# Designing a minibinder for the NADH:ubiquinone oxidoreductase 24 kD subunit

The target is the NADH:ubiquinone oxidoreductase 24 kD subunit from Actinomycetes.

Target sequence: MIDHQLPEGVEQHFHAHFDDEPVDMNDTATNIDDATVAELEELAGRYPNKQSAMIPMLHLVQSVDGHVTGEGVRHIARILEVTEAQVLGVVTFYTMFYRRKVGKHLVGVCTTSLCATMGGDLIYDAVKKHAAGKEDLFTVERVECNAACDFAPVMMLNWEFMDNMTPRKAVDILDRLEAGREVRSTRGPEITSWRDNERVLAGFYDGKADEGPAAGQASLAGLDVLRESTATEHEGRR

Starting binder: GDFPELASAAYPLFLQEARRFRRLRDRFSDPELRETFTRFFRDIEEDFPDYFKDYFDDLYDYLYNLLFN

In silico complex, binder last:
Amino acid sequence: MIDHQLPEGVEQHFHAHFDDEPVDMNDTATNIDDATVAELEELAGRYPNKQSAMIPMLHLVQSVDGHVTGEGVRHIARILEVTEAQVLGVVTFYTMFYRRKVGKHLVGVCTTSLCATMGGDLIYDAVKKHAAGKEDLFTVERVECNAACDFAPVMMLNWEFMDNMTPRKAVDILDRLEAGREVRSTRGPEITSWRDNERVLAGFYDGKADEGPAAGQASLAGLDVLRESTATEHEGRR
Amino acid sequence: GDFPELASAAYPLFLQEARRFRRLRDRFSDPELRETFTRFFRDIEEDFPDYFKDYFDDLYDYLYNLLFN
Repeated sequence: MIDHQLPEGVEQHFHAHFDDEPVDMNDTATNIDDATVAELEELAGRYPNKQSAMIPMLHLVQSVDGHVTGEGVRHIARILEVTEAQVLGVVTFYTMFYRRKVGKHLVGVCTTSLCATMGGDLIYDAVKKHAAGKEDLFTVERVECNAACDFAPVMMLNWEFMDNMTPRKAVDILDRLEAGREVRSTRGPEITSWRDNERVLAGFYDGKADEGPAAGQASLAGLDVLRESTATEHEGRR
Repeated sequence: GDFPELASAAYPLFLQEARRFRRLRDRFSDPELRETFTRFFRDIEEDFPDYFKDYFDDLYDYLYNLLFN
């Protein structure tokens, strides 16, 4: 049974994931050990209130278990002294939490906005077909992307940018990953695994800041786009 | 624009900035960047219904700590 903690009368359908199923609270399988619990407790102490800490703690659970597990939810609820239902409400509200095991690589193909115009659906179809039967290695989903300007079509690989994609380039990238060959984001970082990036998003940095000048420049460009959009909206406000 | 969709669309940027967190904090204490980030979230909050407020505050705190602390 899914236990959603949204306000009364609100239905949330944010976008399709490959995993629509609720967290399996009856499954006790987990890789969470005492060291992970200590890290969850550290994260709980970093934030001004307990609800804020759920997001990074859920990222840590995903880094360790490969998805949000029932045991992950139990540990978070116990540490924060909240209900499991409150934790599950956060899991279902945000689109970055997965309720079933994600493969080694999460492949998100942007199929909206400019990416749709430039062939994002063709890239998605090619990637999905190529990954079929390889679910331990690849999880493929559609994503929305608002950074589609000069870099479209975009594919996310473990949430790293892969810019200027074609169906052939995308499939070649998957082949390189399958062969164990080095793949780098078009913006610099080496592609390792989705779970490695989940640990960074939990707040445990991997020492790859400044990996490649292009990565830093691309990050700033994205922030500038968001900043400019906000400034335009507020020219008439204080 | 729905708040969860807006947050997820910028998620790859959050990952890239999380990797830069330690360097930005050590080398570039940039009050203008902190102010721009805070203003961005304050401006978004004004556009969303009040029932998103707790989720917005939680996301803001998470991202602020990830990026700046």

All structures and outcomes here are computed predictions, and none has been tested experimentally.

## Along helix 1 and the end of helix 4

Problem: Binder D43, in helix 3, has no stable target contact. L66, in helix 4, rests on target L201 and Y205, and its backbone hydrogen-bonds to Y205. What do D43E and L66Y do?

Solution: The mutant ranks lower, and the starting design remains the current lead. The model cannot place it reliably. Tyrosine may be too bulky for leucine's site, though D43E could also contribute.

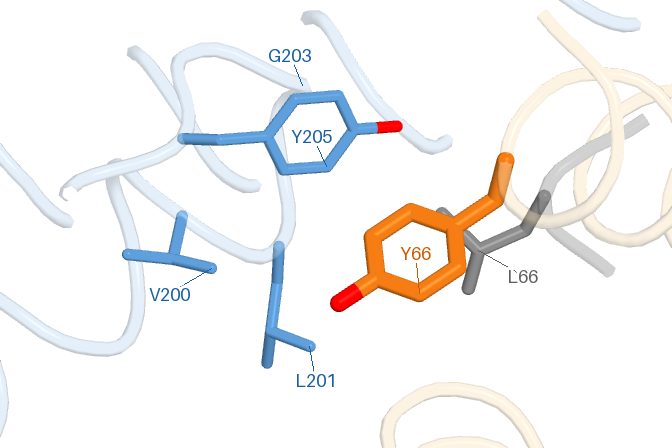
L66Y near target L201 and Y205, with the old side chain gray, the new one orange and target residues blue. Dashes in these pictures mark polar contacts in a single prediction; some don't hold up in repeat predictions, and the text doesn't count them.

Problem: P12, in helix 1, sits against target M156, W159 and F161, while F40, in helix 3, makes no lasting contact. How does P12E with F40M fare?

Solution: It is far less likely to bind, by the model, and has no dependable pose. Burying a charge among nonpolar residues is probably costly, and F40M might disturb the binder's fold.

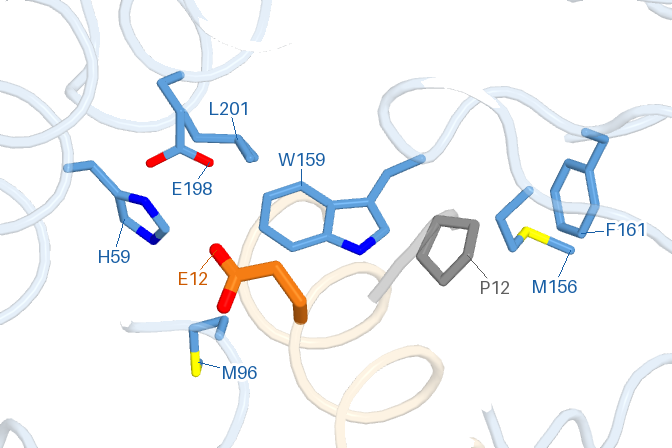
P12E overlaid on the earlier pose, near target M156, W159 and F161.

Problem: L15, in helix 1, touches target W159, N197, V200 and L201, and binder L66 also meets target L201. What follows from L15M and L66R?

Solution: The pair is predicted to be very damaging, leaving the pose uncertain. Arginine's charge seems a poor match for target L201, but methionine's share is unknown.

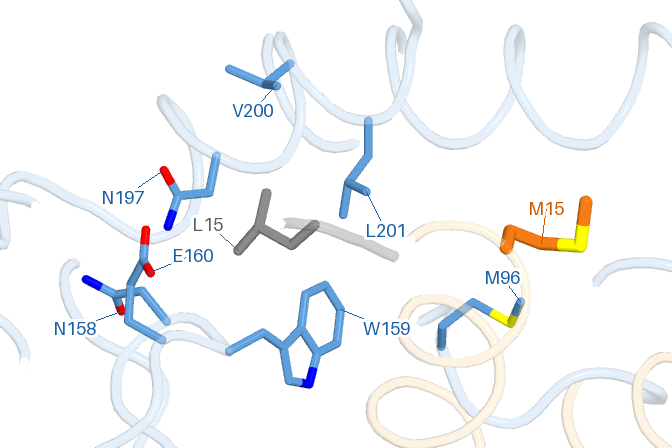
L15M overlaid on the earlier pose, near target W159, V200 and L201.

Problem: P4, early in helix 1, lies against target F14 and F93. What happens when P4I accompanies L66T, beside target L201 and Y205?

Solution: This is a much poorer predicted binder, without a reliable pose. Three different replacements of L66 have ranked lower, suggesting that leucine fits best, although each came with another mutation.

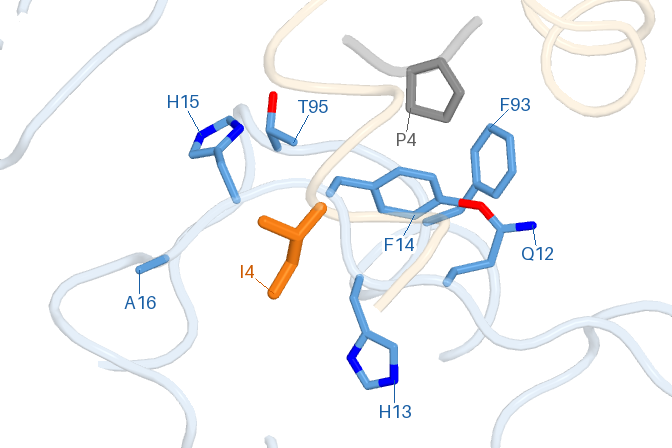
P4I overlaid on the earlier pose, near target F14 and F93.

## Around target F93 to T95

Problem: S8, in helix 1, hydrogen-bonds to target T95, and F52, in helix 4, contacts target F93. What is the effect of S8N and F52Y?

Solution: The mutant ranks higher and becomes the current lead. N8 keeps the hydrogen bond, adds one to the target T95 backbone and packs against target Y94 and T95. Y52 touches target L6 as well as F93. Asparagine's longer reach and two-sided amide may help, but either mutation could explain the gain.

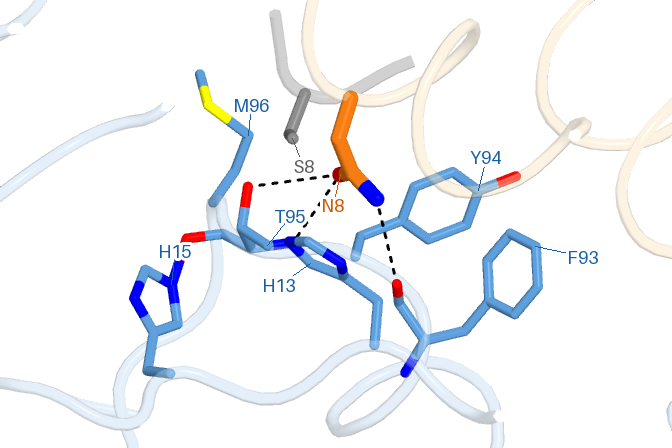
S8N near target F93, Y94 and T95.

Problem: E17, in helix 1, touches target A214 and A215 and hydrogen-bonds to the A215 backbone. L59, in helix 4, leans on target Y94. How do E17Q and L59K compare with the current lead?

Solution: They rank far lower, and no trustworthy pose emerges. Glutamine can still hydrogen-bond, so the likelier cause is lysine's charge in a nonpolar contact.

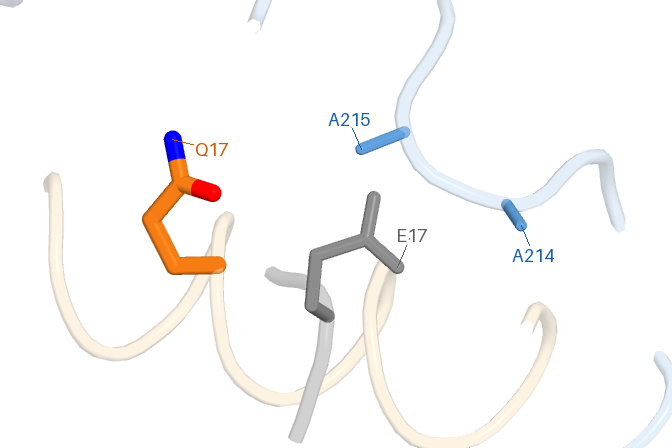
E17Q overlaid on the earlier pose, near target A214 and A215.

## The edges of the interface

Problem: Neither F21, in a binder loop, nor L24, in helix 2, holds a stable target contact in the current lead. Do F21I and L24F matter?

Solution: They are predicted to be tolerated, with no gain, so the current lead stays. Neither new residue engages the target consistently, which probably explains the indifference.

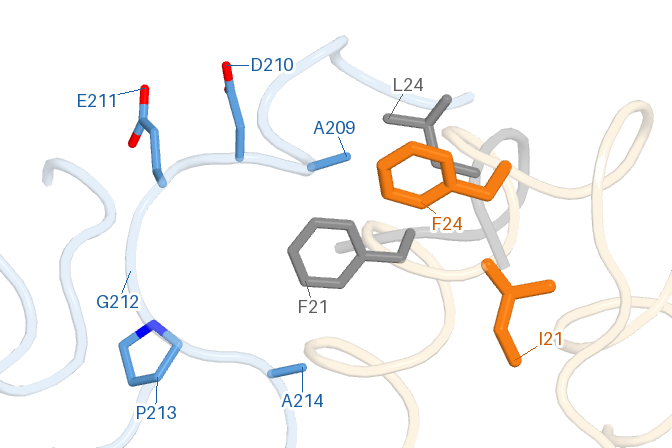
F21I and L24F near target A209 to A214.

Problem: E32, in helix 3, touches target L220. What if E32D is combined with F21V, at the loop position lacking a regular partner?

Solution: The mutant ranks about level and is not kept. V21 finds no lasting partner and the shorter D32 loses target L220, a contact that appears dispensable.

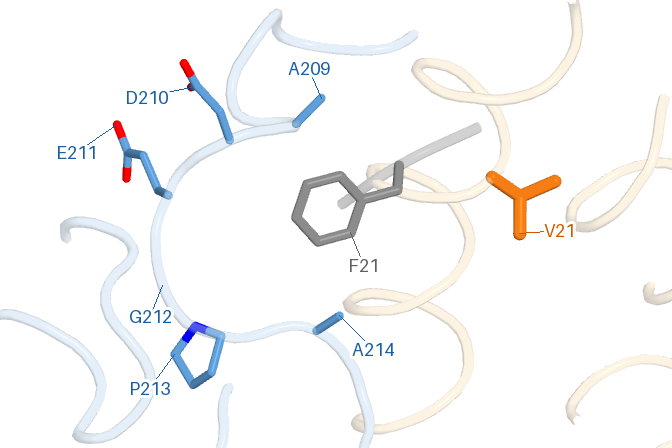
F21V near target A209 to A214.

Problem: D57, in helix 4, only grazes target S52. What comes of D57Q together with E32L, next to target L220?

Solution: Predicted binding is essentially unchanged, as is the current lead. L32 still meets target L220, and Q57 brushes target N49 and S52. These sites seem too peripheral for the lost charges to matter.

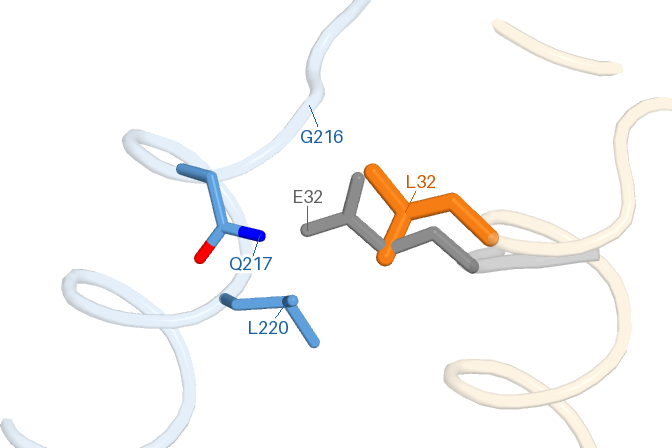
E32L near target Q217 and L220.

Problem: G1, at the binder's tip, skims target T230. R39, in helix 3, forms a salt bridge with target D224 but lies near the like-charged target R227. What do G1R and R39K change?

Solution: The mutant is an equally good predicted binder and is set aside. R1 touches target E233 and hydrogen-bonds to it through its own backbone, while K39 has no stable contact. Losing both an attraction and a repulsion may roughly cancel out.

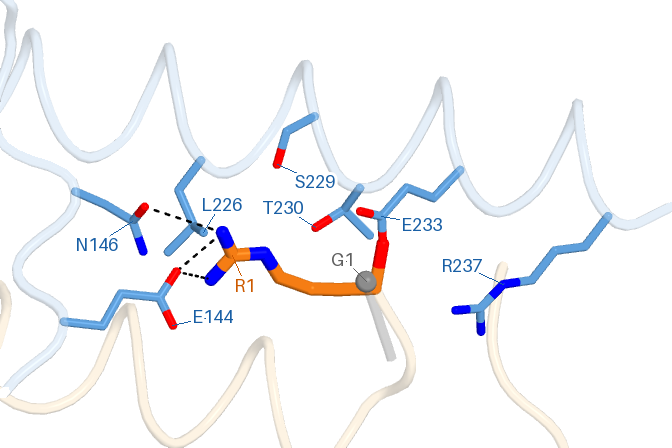
G1R near target T230 and E233.

Problem: Binder E17 contacts target A214 and A215. D58, in helix 4, hydrogen-bonds to target H4 and touches Q51 and S52. How does E17W with D58N rank?

Solution: About the same, so neither is carried forward. The pose shifts: W17 lies on target L220 and L223, and N58 retains its packing but loses the hydrogen bond. New nonpolar contact may offset the lost polar bonds.

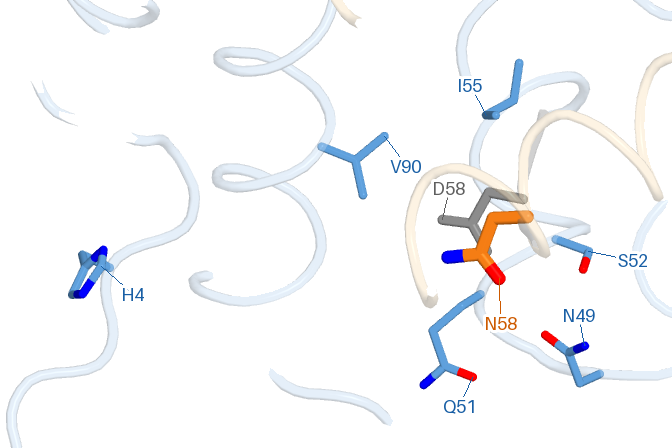
D58N near target H4, Q51 and S52.

Problem: In helix 1, L6 touches target L226 and T230, and L13 touches target F161, S219 and L223. What is the result of L6F and L13F?

Solution: Both together are predicted to be tolerated, without displacing the current lead. F6 keeps target L226, and F13 meets target G222, L223 and L226. This surface apparently accepts larger nonpolar groups without rewarding them.

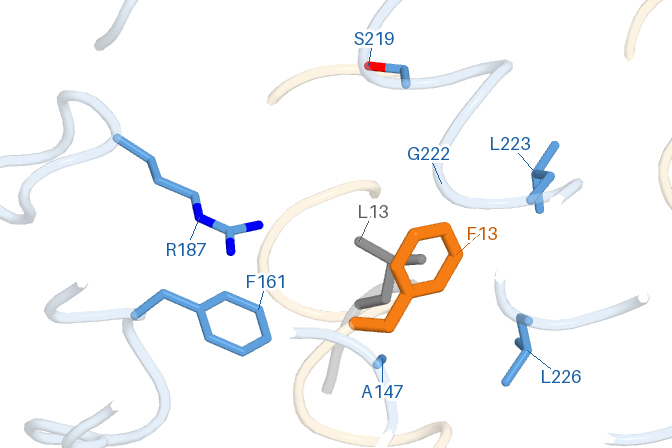
L13F near target F161, L223 and L226.

## Helix 4 and the far end of helix 1

Problem: Y62, in helix 4, nestles against target Y47, I55 and P56 and hydrogen-bonds to the target L201 backbone. What does Y62E do alongside F21L, where there is no stable contact?

Solution: The mutant is much less likely to bind, by the model, and its placement is uncertain. Since position 21 accepts isoleucine and valine, suspicion falls on trading the tyrosine ring for a charge.

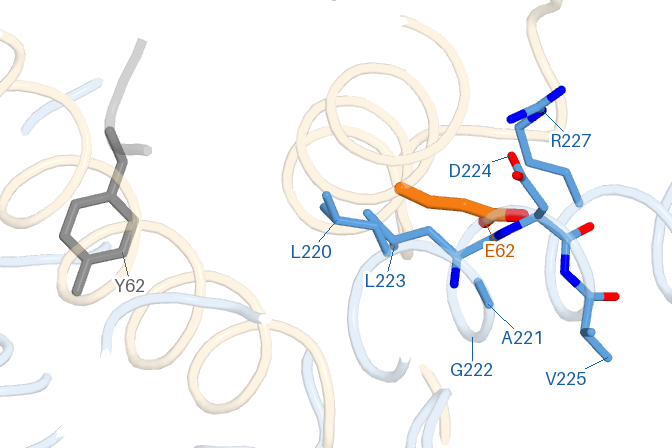
Y62E overlaid on the earlier pose, with target L220 to V225 and R227 drawn.

Problem: R20, in helix 1, lies along target G212 to A214 and hydrogen-bonds to the G212 backbone. D61, in helix 4, touches and hydrogen-bonds to target S52. What about R20F and D61P?

Solution: This mutant ranks far lower and lacks a dependable pose. Neither new side chain can hydrogen-bond, and proline probably distorts helix 4.

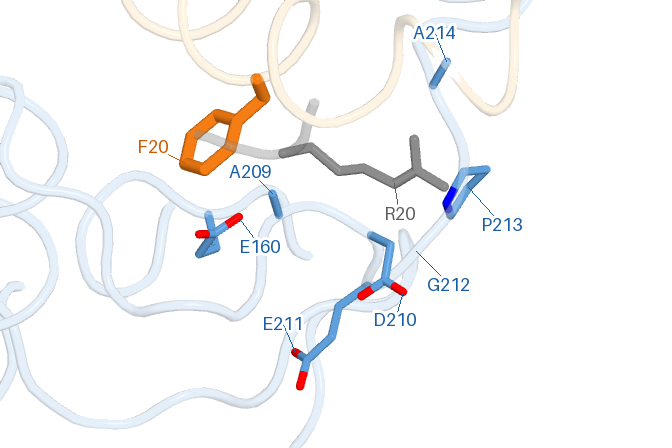
R20F overlaid on the earlier pose, near target G212, P213 and A214.

Problem: Binder L6 rests on target L226 and T230, and binder Y62 on target Y47, I55 and P56. How do L6M and Y62D fare?

Solution: They are predicted to be severely damaging, with no reliable pose. Position 6 accepts phenylalanine, whereas both acidic replacements of Y62 accompany large losses, so the missing tyrosine is the likelier cause.

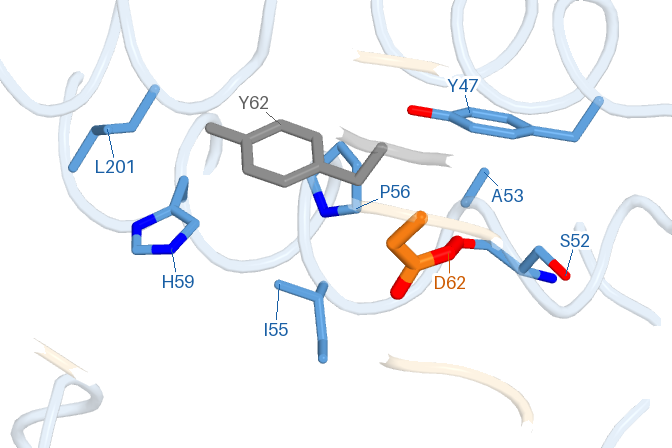
Y62D near target Y47, I55, P56 and L201.

## Helix 1 beside target W159 and M96

Problem: R19, in helix 1, forms salt bridges with target E160 and D206 and a hydrogen bond with N197. Binder G1 hardly reaches target T230. What do G1Q and R19F bring?

Solution: The mutant is a better predicted binder and becomes the current lead. Q1 has no stable contact, while F19 settles against target W159, E160, N197, V200 and L201. Covering this largely nonpolar patch probably outweighs the salt bridges, though R19F is not tested alone.

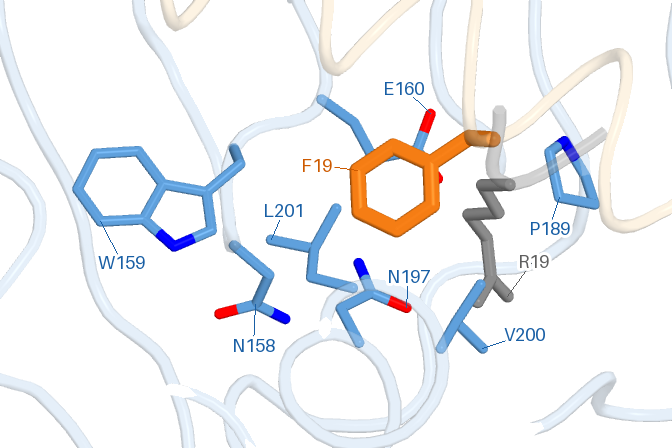
R19F near target W159, E160, V200 and L201.

Problem: Binder L15 now touches target M96 and L201, one helical turn from F19 on the W159 patch. What happens with L15A and F19L?

Solution: The pair is predicted to be advantageous and is carried forward. A15 keeps target L201, and L19 keeps target W159, N197, V200 and L201. Binder P12 gains target M96, and binder P4 and N8 gain target H13. Smaller side chains may let helix 1 sit more snugly, though their separate effects are unknown.

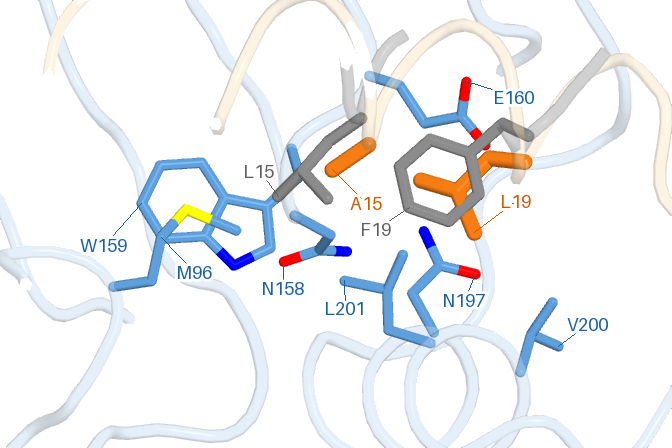
F19L and L15A near target M96, W159 and L201.

Problem: Y11, in helix 1, hydrogen-bonds to target H59 and lies against Y94 and M96. Binder D43 now forms a salt bridge with target R227. What is the effect of Y11H and D43S?

Solution: The mutant ranks far lower and is dropped. The pose shifts, H11 merely brushes target T95, S43 has no lasting partner, and binder F3 and P4 leave target F93. Histidine may be too short to replace tyrosine, and the lost salt bridge could add to the cost.

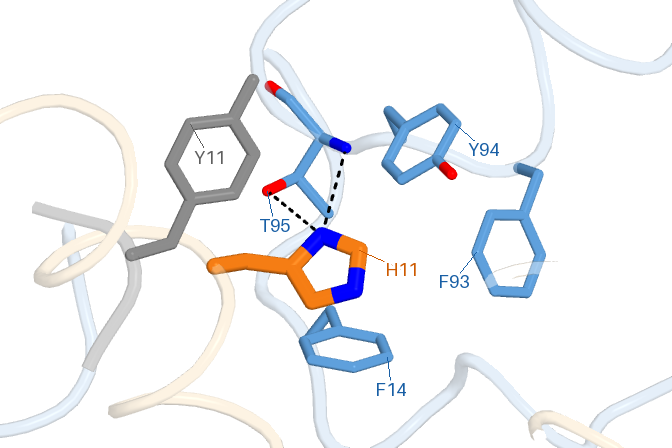
Y11H near target F93, Y94 and T95, with the old binder overlaid on the new pose.

## What this target wants from a binder

The best design carries G1Q, S8N, L15A, R19L and F52Y. It ranks far higher than the starting design, and its interface is predicted with confidence.

Final binder: QDFPELANAAYPLFAQEALRFRRLRDRFSDPELRETFTRFFRDIEEDFPDYYKDYFDDLYDYLYNLLFN

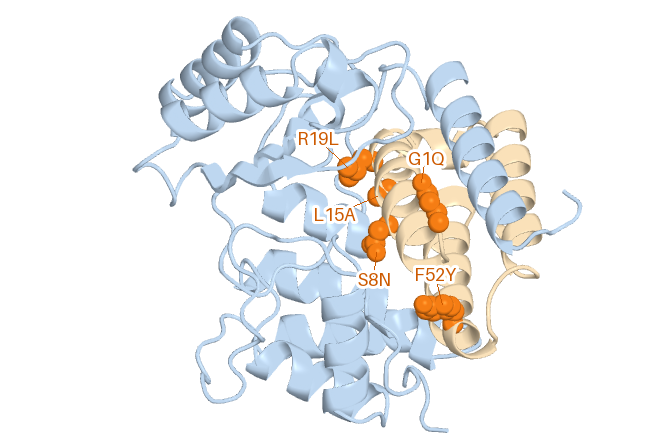
The final complex, with the target pale blue, the binder pale orange and side chains that differ from the start as orange spheres.

Helices 1 and 4 carry most of the modelled interface. Because mutations come in pairs, the preferences of single positions are inferences.

On helix 1, the predictions favor asparagine at 8 to hydrogen-bond with the target's F93 to T95 stretch, tyrosine at 11 to reach target H59, and proline at 12 against target M96. They also favor a small residue at 15 paired with leucine at 19, covering target W159, V200 and L201.

On helix 4, they favor tyrosine at 52 beside target L6 and F93, leucine at 59 against target Y94, tyrosine at 62 among target I55, P56 and L201, and leucine at 66 on target L201. Binder positions 6 and 13 accept leucine or phenylalanine, while 1, 21, 24, 32 and 57 appear more permissive.

The predictions argue against charges at the nonpolar contacts of binder positions 12, 59, 62 and 66, proline within helix 4, and a shorter side chain at 11.